The target is a beta-lactamase from Helicobacter sp. MIT 01-3238.

Target sequence: MLEKACNDKKDKEIQAATCNVLGGVYLKGKGIFGAGKGVYQNYKKAYEYFKKSCDEIEAQNSQFGCFHLGYLHAQGKGTRQNSYLAKEYYGKACDMGNQGACNIYKDMQ

Starting nanobody binder, numbered sequentially along the chain: EVQLVESGGGLVQPGGSLRLSCAASGFTSNILAMAWFRQAPGKEREFVAESILSFIIRYGASVVGRFTMSRDDSKNTVYLQMNSLRAEDTAVYYCAALSRDDPTFDYDYWGQGTLVTVSS

Predicted starting complex, target first:
């Protein structure tokens, strides 16, 4: 169960990874990505789960939560649009080894 | 880029079994999920199964209990074991992959498909 794993503080890598997946579920508003059943789309919940993932600084998988927070801030989804915060979150993801985030960060000057 | 190559399709009788393979290559370390979809002639593409983070596996309602998806991480390969096959399982089966940093969480990488025909 995704919610249980996202809340399980015993394995930070699994916690960071599963919270990112939950963020994606609420971002798309479908079940687990390919399934036709799921939750209603909710950008605010997506943001909260991505932030939970990003805040696990000891986990390498947190880089993907930070990446998606950058995306949400850039697009104003689940939060007011803010290019400054978007750049900060992309920078965090980049520092953790996320090459896509590094490329975006560099282009944002 | 991720490249996906399916194999294992063929002709099988009702009640029979078939195992599909999908080998991923290229930028595979960034794959979040891999999935099987199928499309019969004149029908919309249908979700069959997905494996997320190697430990979360989901099935479409029409195949649950009959199909099993598994993954060999050492080979970057996923499998679809199809048991108790029925005529309605006839379709082209596609392997798909979703990147960990895809901003919309969409399956963007697709194989060429492998044909499964269930016929007496």
């Amino acid at each position: 169960m995704l919610e249980k794993a996202c809340n399980d503080k015993k394995d930070k890598e699994i916690q960071a990874a599963t919270c990112n997946v939950l963020g994606g579920v609420y971002l798309k508003g479908k079940g687990i990505f390919g399934a036709g059943k799921g939750v209603y789309q909710n950008y605010k919940k997506a943001y909260e789960y991505f932030k939970k993932s990003c805040d696990e600084i000891e986990a390498q998988n947190s880089q993907f939560g930070c990446f998606h927070l950058g995306y949400l801030h850039a697009q104003g989804k689940g939060t007011r649009q803010n290019s400054y915060l978007a750049k900060e979150y992309y920078g965090k993801a980049c520092d953790m080894g996320n090459q896509g985030a590094c490329n975006i960060y560099k282009d944002m000057q | 880029e991720v490249q996906l190559v399916e194999s294992g399709g063929g002709l099988v009788q009702p009640g029979g079994s078939l195992r599909l393979s999908c080998a991923a290559s290229g930028f595979t370390s960034n794959i979040l999920a891999m999935a099987w979809f199928r499309q019969a002639p004149g029908k919309e593409r249908e979700f069959v199964a997905e494996s997320i983070l190697s430990f979360i596996i989901r099935y479409g309602a029409s195949v649950v209990g009959r199909f099993t998806m598994s993954r060999d991480d050492s080979k970057n390969t996923v499998y679809l074991q199809m048991n108790s096959l029925r005529a309605e399982d006839t379709a082209v089966y596609y392997c798909a992959a979703l990147s960990r940093d895809d901003p919309t969480f969409d399956y963007d990488y697709w194989g060429q498909g492998t044909l499964v025909t269930v016929s007496s």

All structures and binding effects described here are computed, not measured.

## Step 1

The binder's L53, in CDR2, packs against target A17, T18 and V21, while its N30, in CDR1, only grazes target F64. Is the N30S+L53G variant a stronger or weaker binder than the starting sequence?

Prediction: Weaker, with no reliable pose. Glycine has no side chain to cover the helical patch beneath leucine, a plausible cause, though N30S may contribute.

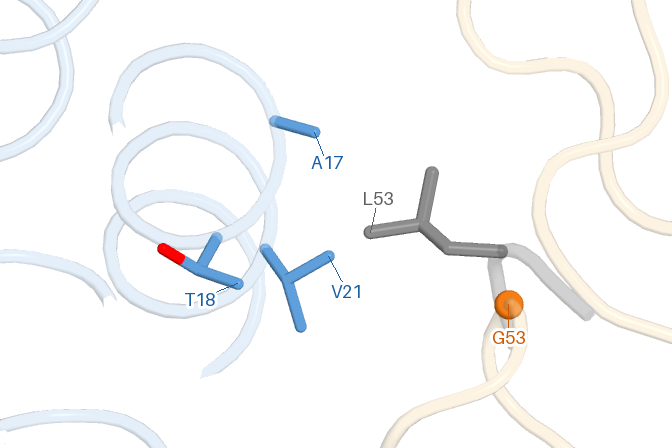
L53G beside target A17, T18 and V21, with the old side chain gray, the new one orange and target residues blue. Each close-up shows one of several predicted models, with close polar atoms joined by dashes; the discussion ignores those that don't recur across predictions.

## Step 2

In the binder's CDR3, T104 brushes target L27, K28 and Y71, and D106 forms a salt bridge with K28. Does T104I+D106R improve, impair or maintain binding?

Prediction: It likely impairs binding severely. The variant has no dependable pose. Arginine puts a positive charge where an acid paired with the target's lysine, so repulsion is a reasonable explanation, although the effect of T104I cannot be separated.

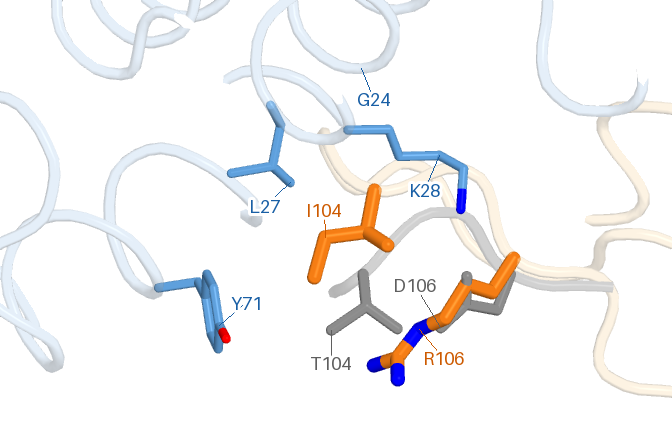
T104I+D106R overlaid on the earlier pose, near target L27, K28 and Y71.

## Step 3

The binder's L53 covers target A17, T18 and V21, and its CDR3 residue D101 rests against target F67. Does L53R+D101E weaken the interaction?

Prediction: Yes, it is expected to weaken greatly, and the binder's placement becomes uncertain. Arginine brings charge to a largely nonpolar patch, while glutamate pushes an acid farther out beside an aromatic ring. Either could be responsible.

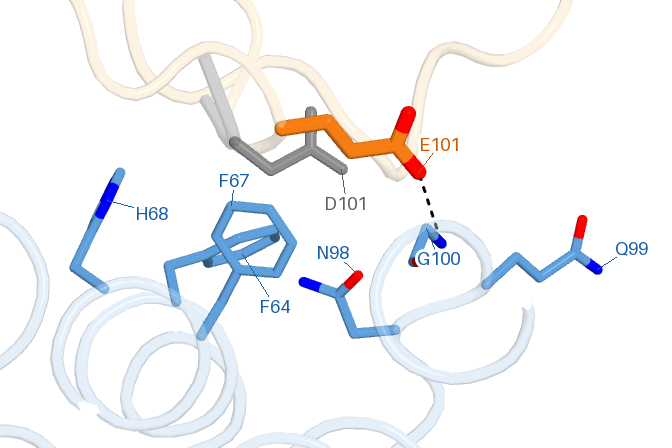
D101E near target F64, F67, H68 and N98.

## Step 4

In the binder's CDR2, I52 lies against target V21, I32 and F33, and R58 against target I32. Does I52V+R58N strengthen the binder's hold?

Prediction: Yes, modelled binding strengthens, and this variant becomes the parent sequence. V52 keeps target V21 and F33, and N58 also meets F33. Smaller side chains, with one charge removed, may settle more easily against this hydrophobic surface, but neither mutation is tested alone.

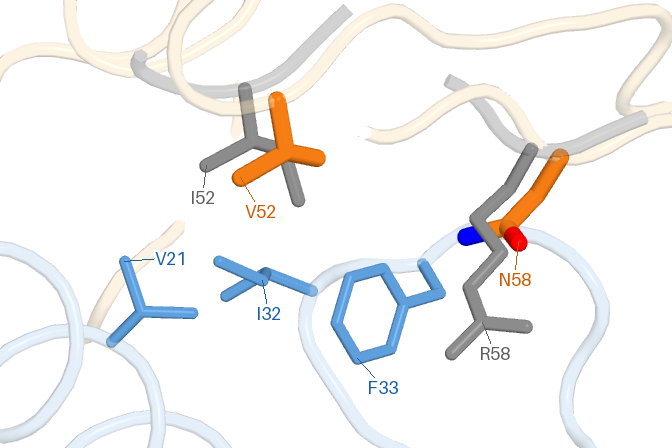
I52V+R58N with target V21, I32 and F33.

## Step 5

In the current parent, binder D101 sits against target F64 and F67, and binder D102 hydrogen-bonds through its backbone to target H68. Is D101N+D102S a stronger or weaker binder than the parent sequence?

Prediction: Stronger, so both mutations are carried forward. N101 retains both aromatic contacts and adds a hydrogen bond to target N98. S102 preserves the backbone bond, which needs no acidic side chain. Neutral polar groups probably cost less to shield from water here than the two carboxylates.

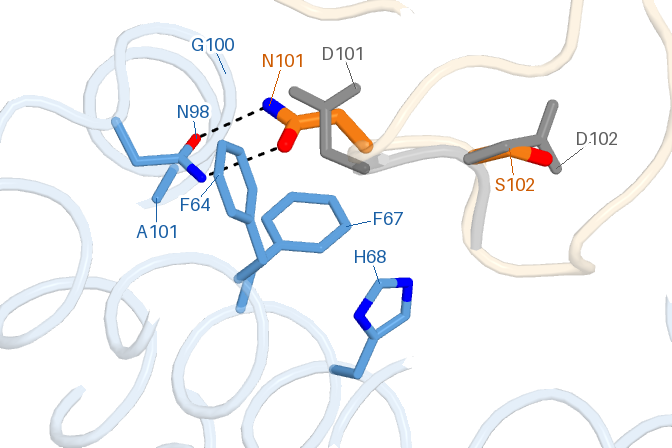
D101N+D102S among target F64, F67, H68 and N98.

## Step 6

The binder's R100, in CDR3, hydrogen-bonds to target N61 and leans on F64. Its N101 contacts target F64, F67 and N98. Does R100L+N101R improve, impair or maintain binding?

Prediction: It likely impairs binding by a wide margin. L100 keeps F64, but R101 touches only target G100, and both hydrogen bonds disappear. Elsewhere, binder F55 gains target I14, while binder L32 and V52 lose V21 and binder L53 loses T18. A long arginine may fit the asparagine's site poorly and shift the whole binder.

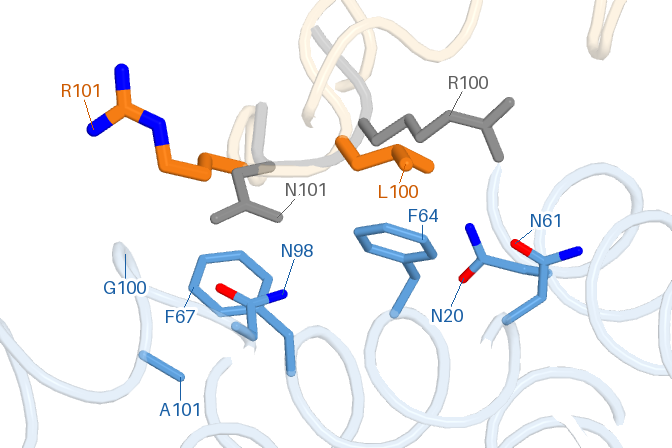
R100L+N101R near target N61, F64, F67, N98 and G100.

## Step 7

The binder's N58 now only skims target A35, while its N101 packs against target F64 and F67 and bonds to N98. Does N58W+N101S weaken the interaction?

Prediction: Yes, the computed interaction is much weaker. W58 settles against A35, and S101 keeps the hydrogen bond but loses both aromatic contacts. This suggests the bond alone is insufficient, though the bulky tryptophan may carry its own cost.

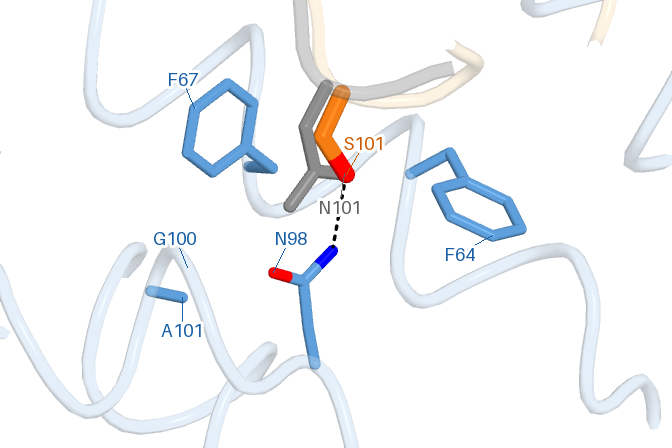
N101S beside target F64, F67 and N98.

## Step 8

The binder's L98, in CDR3, has no stable target contact in this parent. Its N101 engages target F64, F67 and N98. Does L98D+N101F strengthen the binder's hold?

Prediction: No, predicted binding falls sharply, and no trustworthy pose emerges. Phenylalanine cannot make asparagine's side-chain hydrogen bond and may be too large. Aspartate also puts a charge at a position that touches hydrophobic target F33 in the starting design.

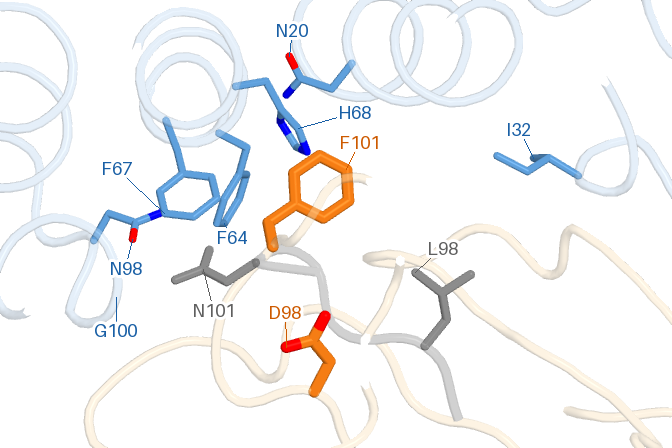
L98D+N101F near target I32, F64, F67 and N98.

## Step 9

The binder's T28, in CDR1, makes no lasting target contact, whereas its N101 has both aromatic packing and the bond to target N98. Is T28I+N101D a stronger or weaker binder than the parent sequence?

Prediction: Weaker. I28 also stays clear of the target, and D101 keeps F64 and F67 but loses the hydrogen bond. Aspartate has nearly the same shape as asparagine but cannot donate that bond. Together with step 5, this points to a preference for the neutral amide, although T28I could affect its own loop.

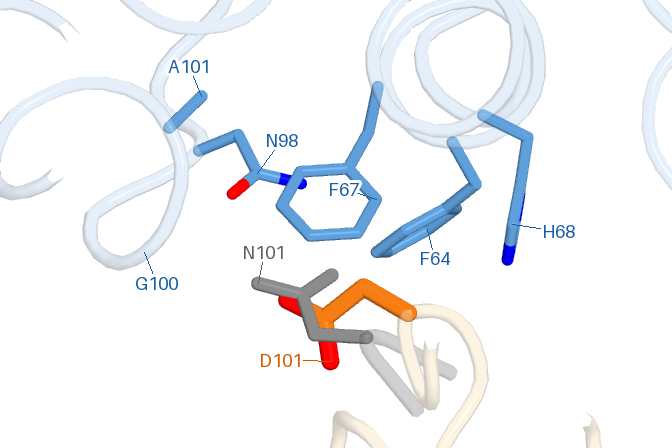
N101D with target F64, F67 and N98.

## Step 10

The binder's N30 lightly touches target F64, and its D106 pairs with target K28. Does N30K+D106F improve, impair or maintain binding?

Prediction: It likely impairs binding substantially. Neither new residue makes a steady target contact. Losing the salt bridge is the clearest explanation, since phenylalanine offers the lysine no opposite charge, but N30K may add to the loss.

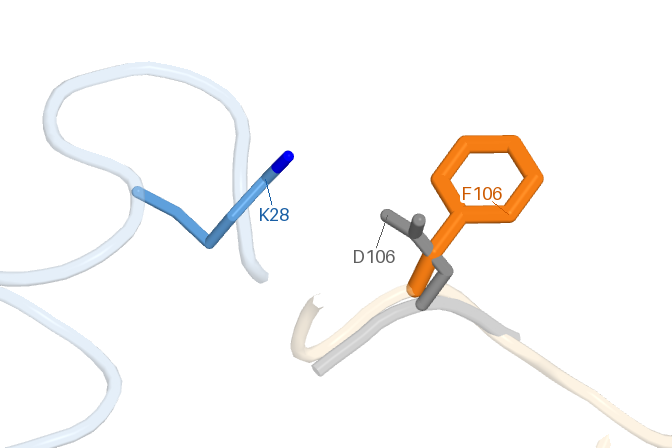
D106F beside target K28.

## Step 11

The binder's F105, in CDR3, nestles among target G24, L27, K28, F50 and H68, with a backbone hydrogen bond to K28. Its L98 has no consistent contact. Does L98F+F105L weaken the interaction?

Prediction: Yes, a large weakening is expected, and the pose is unresolved. Leucine is hydrophobic but lacks the broad, flat ring that seems to suit this pocket. The larger F98 could also crowd the binder's loop.

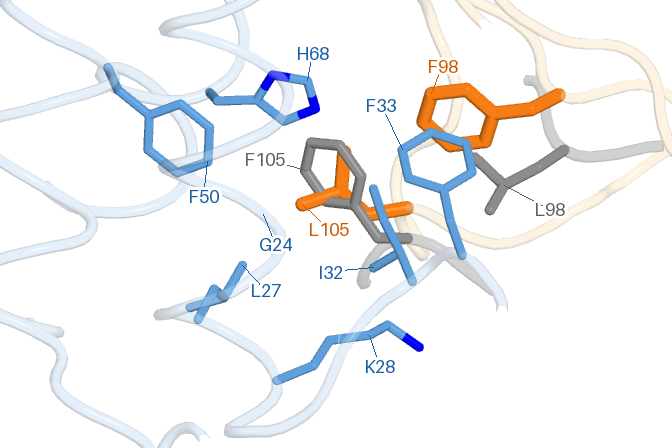
L98F+F105L near target G24, L27, K28, F33, F50 and H68.

## Step 12

The binder's S102 bonds through its backbone to target H68, and its T104 grazes target L27, K28 and Y71. Does S102L+T104P strengthen the binder's hold?

Prediction: No, modelled binding is far weaker, with no convincing pose. Proline restricts the backbone immediately between binder P103 and F105 and may distort the loop. Leucine may also be too bulky at 102.

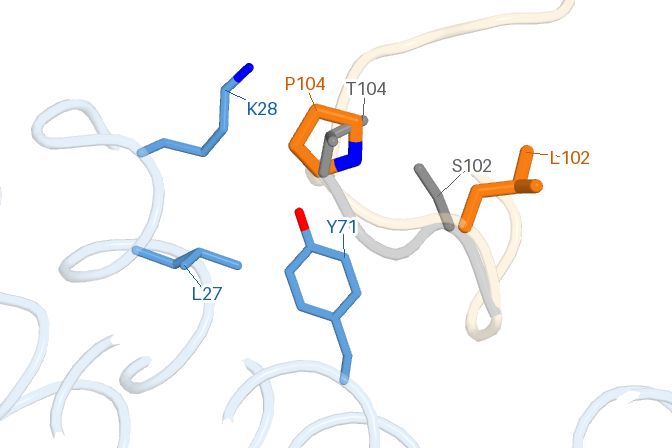
S102L+T104P near target L27, K28 and Y71.

## Step 13

The binder's F105 occupies the pocket formed by target G24, L27, K28, F50 and H68, while its L98 lacks a steady partner. Is L98I+F105H a stronger or weaker binder than the parent sequence?

Prediction: Much weaker. H105 keeps the backbone bond to K28, touches target F33 and adds a hydrogen bond to H68, but loses packing against L27 and K28. Binder I98 reaches F33, and binder L32 loses target V21. The smaller, more polar ring probably fills the pocket less well, though L98I may share the cost. An added hydrogen bond does not guarantee a gain.

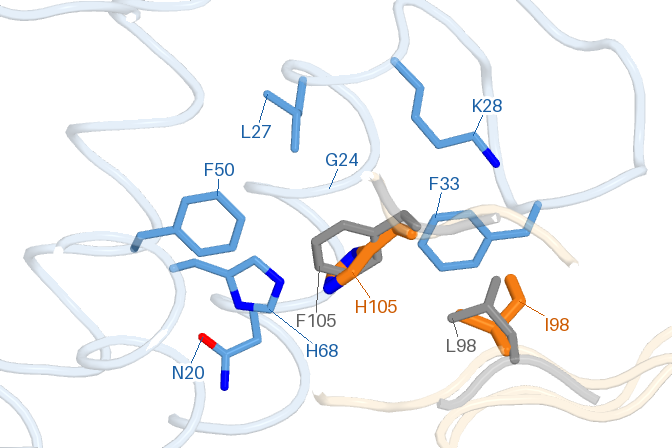
L98I+F105H with target G24, L27, K28, F33, F50 and H68.

## Step 14

The binder's N30 just reaches target F64, and its S54, in CDR2, has no regular target contact. Does N30D+S54G improve, impair or maintain binding?

Prediction: It likely improves binding, and the variant becomes the parent sequence. Neither new residue steadily touches the target. Binder N58 gains target I32, while binder R100 loses its bond to target N61. These contacts do not explain the gain, though glycine might let CDR2 turn more comfortably.

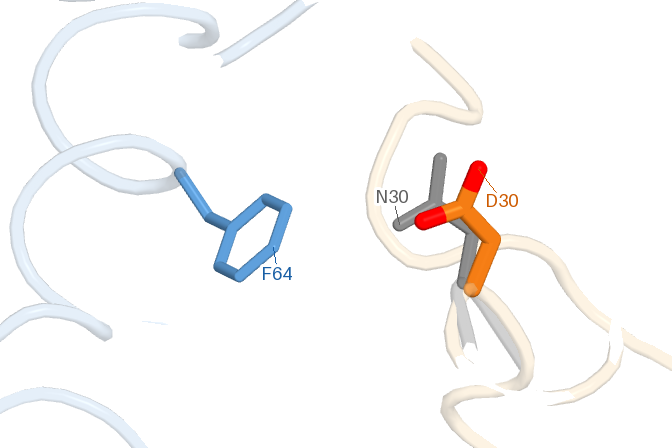
N30D near target F64.

## Step 15

The binder's V52 lies against target V21, I32 and F33. Its F105 fills the pocket beside target G24, now touching F33 as well. Does V52M+F105R weaken the interaction?

Prediction: Yes, it is expected to weaken drastically, and no pose is well supported. Arginine would bring positive charge into a mostly hydrophobic pocket bordered by target K28. Methionine may also be too long for the space valine occupies.

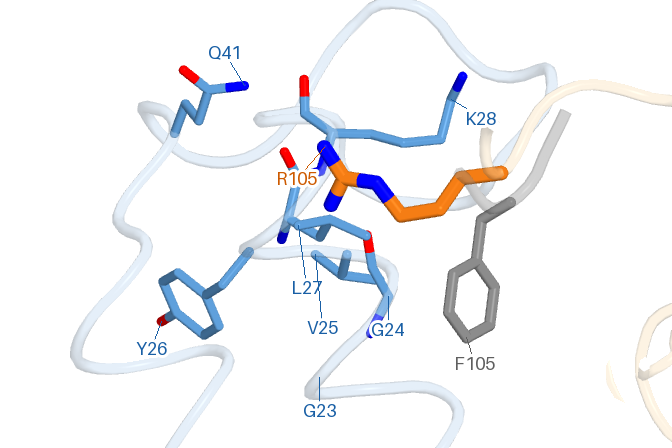
F105R overlaid on the earlier pose, near target G24, L27 and K28.

## Step 16

In this parent, binder L98 rests on target F33, and binder D106 forms its salt bridge with target K28. Does L98V+D106Q strengthen the binder's hold?

Prediction: No, computed binding drops steeply. V98 touches target I32 instead, and Q106 only brushes K28 and I32. The binder's framework residue F47 loses target G34 and A35, its E50 packing moves from I32 to F33, and its R100 regains the bond to target N61. A neutral amide probably cannot replace the charge pair, and the shorter valine may contribute to the rearrangement.

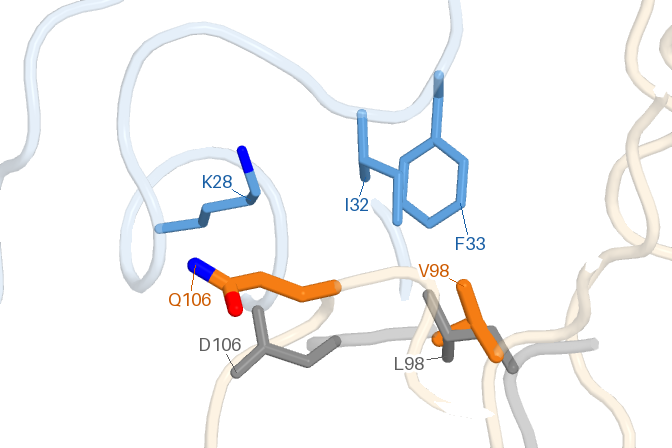
L98V+D106Q with target K28, I32 and F33.

## Step 17

The binder's S102 makes the backbone bond to target H68, and its F105 contacts target G24, L27, K28, F33, F50 and H68. Is S102H+F105S a stronger or weaker binder than the parent sequence?

Prediction: Far weaker, without a credible pose. Serine would leave the phenylalanine's pocket mostly empty, and histidine adds bulk at 102, so both may play a part.

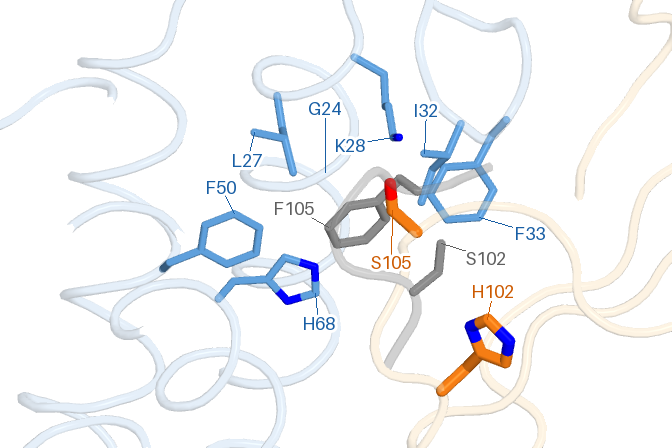
S102H+F105S near target G24, L27, K28, F33, F50 and H68.

## What this target wants

The best design comes from step 14 and carries N30D+I52V+S54G+R58N+D101N+D102S. It has a confidently modelled interface and is predicted to bind far better than the starting sequence.

Final sequence: EVQLVESGGGLVQPGGSLRLSCAASGFTSDILAMAWFRQAPGKEREFVAESVLGFIINYGASVVGRFTMSRDDSKNTVYLQMNSLRAEDTAVYYCAALSRNSPTFDYDYWGQGTLVTVSS

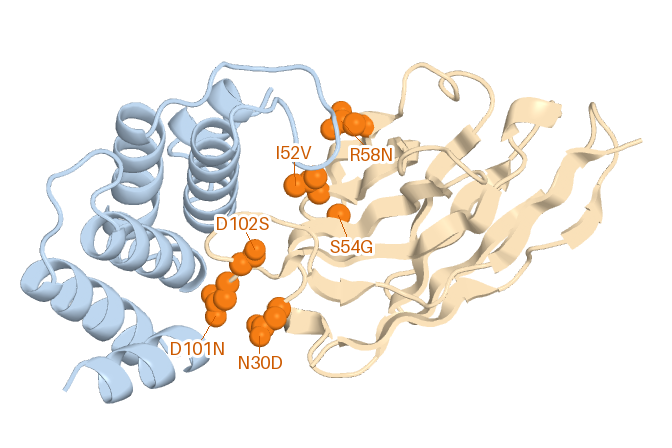
The final complex, with the target pale blue, the binder pale orange and the side chains that differ from the start as orange spheres.

Because the mutations come in pairs, preferences at single positions are inferences. In the binder's CDR3, the predictions favor phenylalanine at 105 in the pocket lined by target G24, L27, F33, F50 and H68, and aspartate at 106 to pair with target K28. They favor asparagine at 101, which both packs against target F64 and F67 and bonds to N98, followed by a small, neutral serine at 102 whose backbone reaches target H68.

The other side of the interface appears to want modestly sized hydrophobic groups. Binder L32, V52, L53, L98 and Y107 together cover target A17, T18, V21, I32 and F33, with a compact asparagine at binder position 58 beside them. Binder F47 and E50 hold the target loop around G34.

The predictions discourage variants that replace F105, remove the negative charge at 106, or put glycine or arginine at 53. They also disfavor those with charged, much larger or smaller residues at 101, bulk at 102, proline at 104, or substitutes for L98.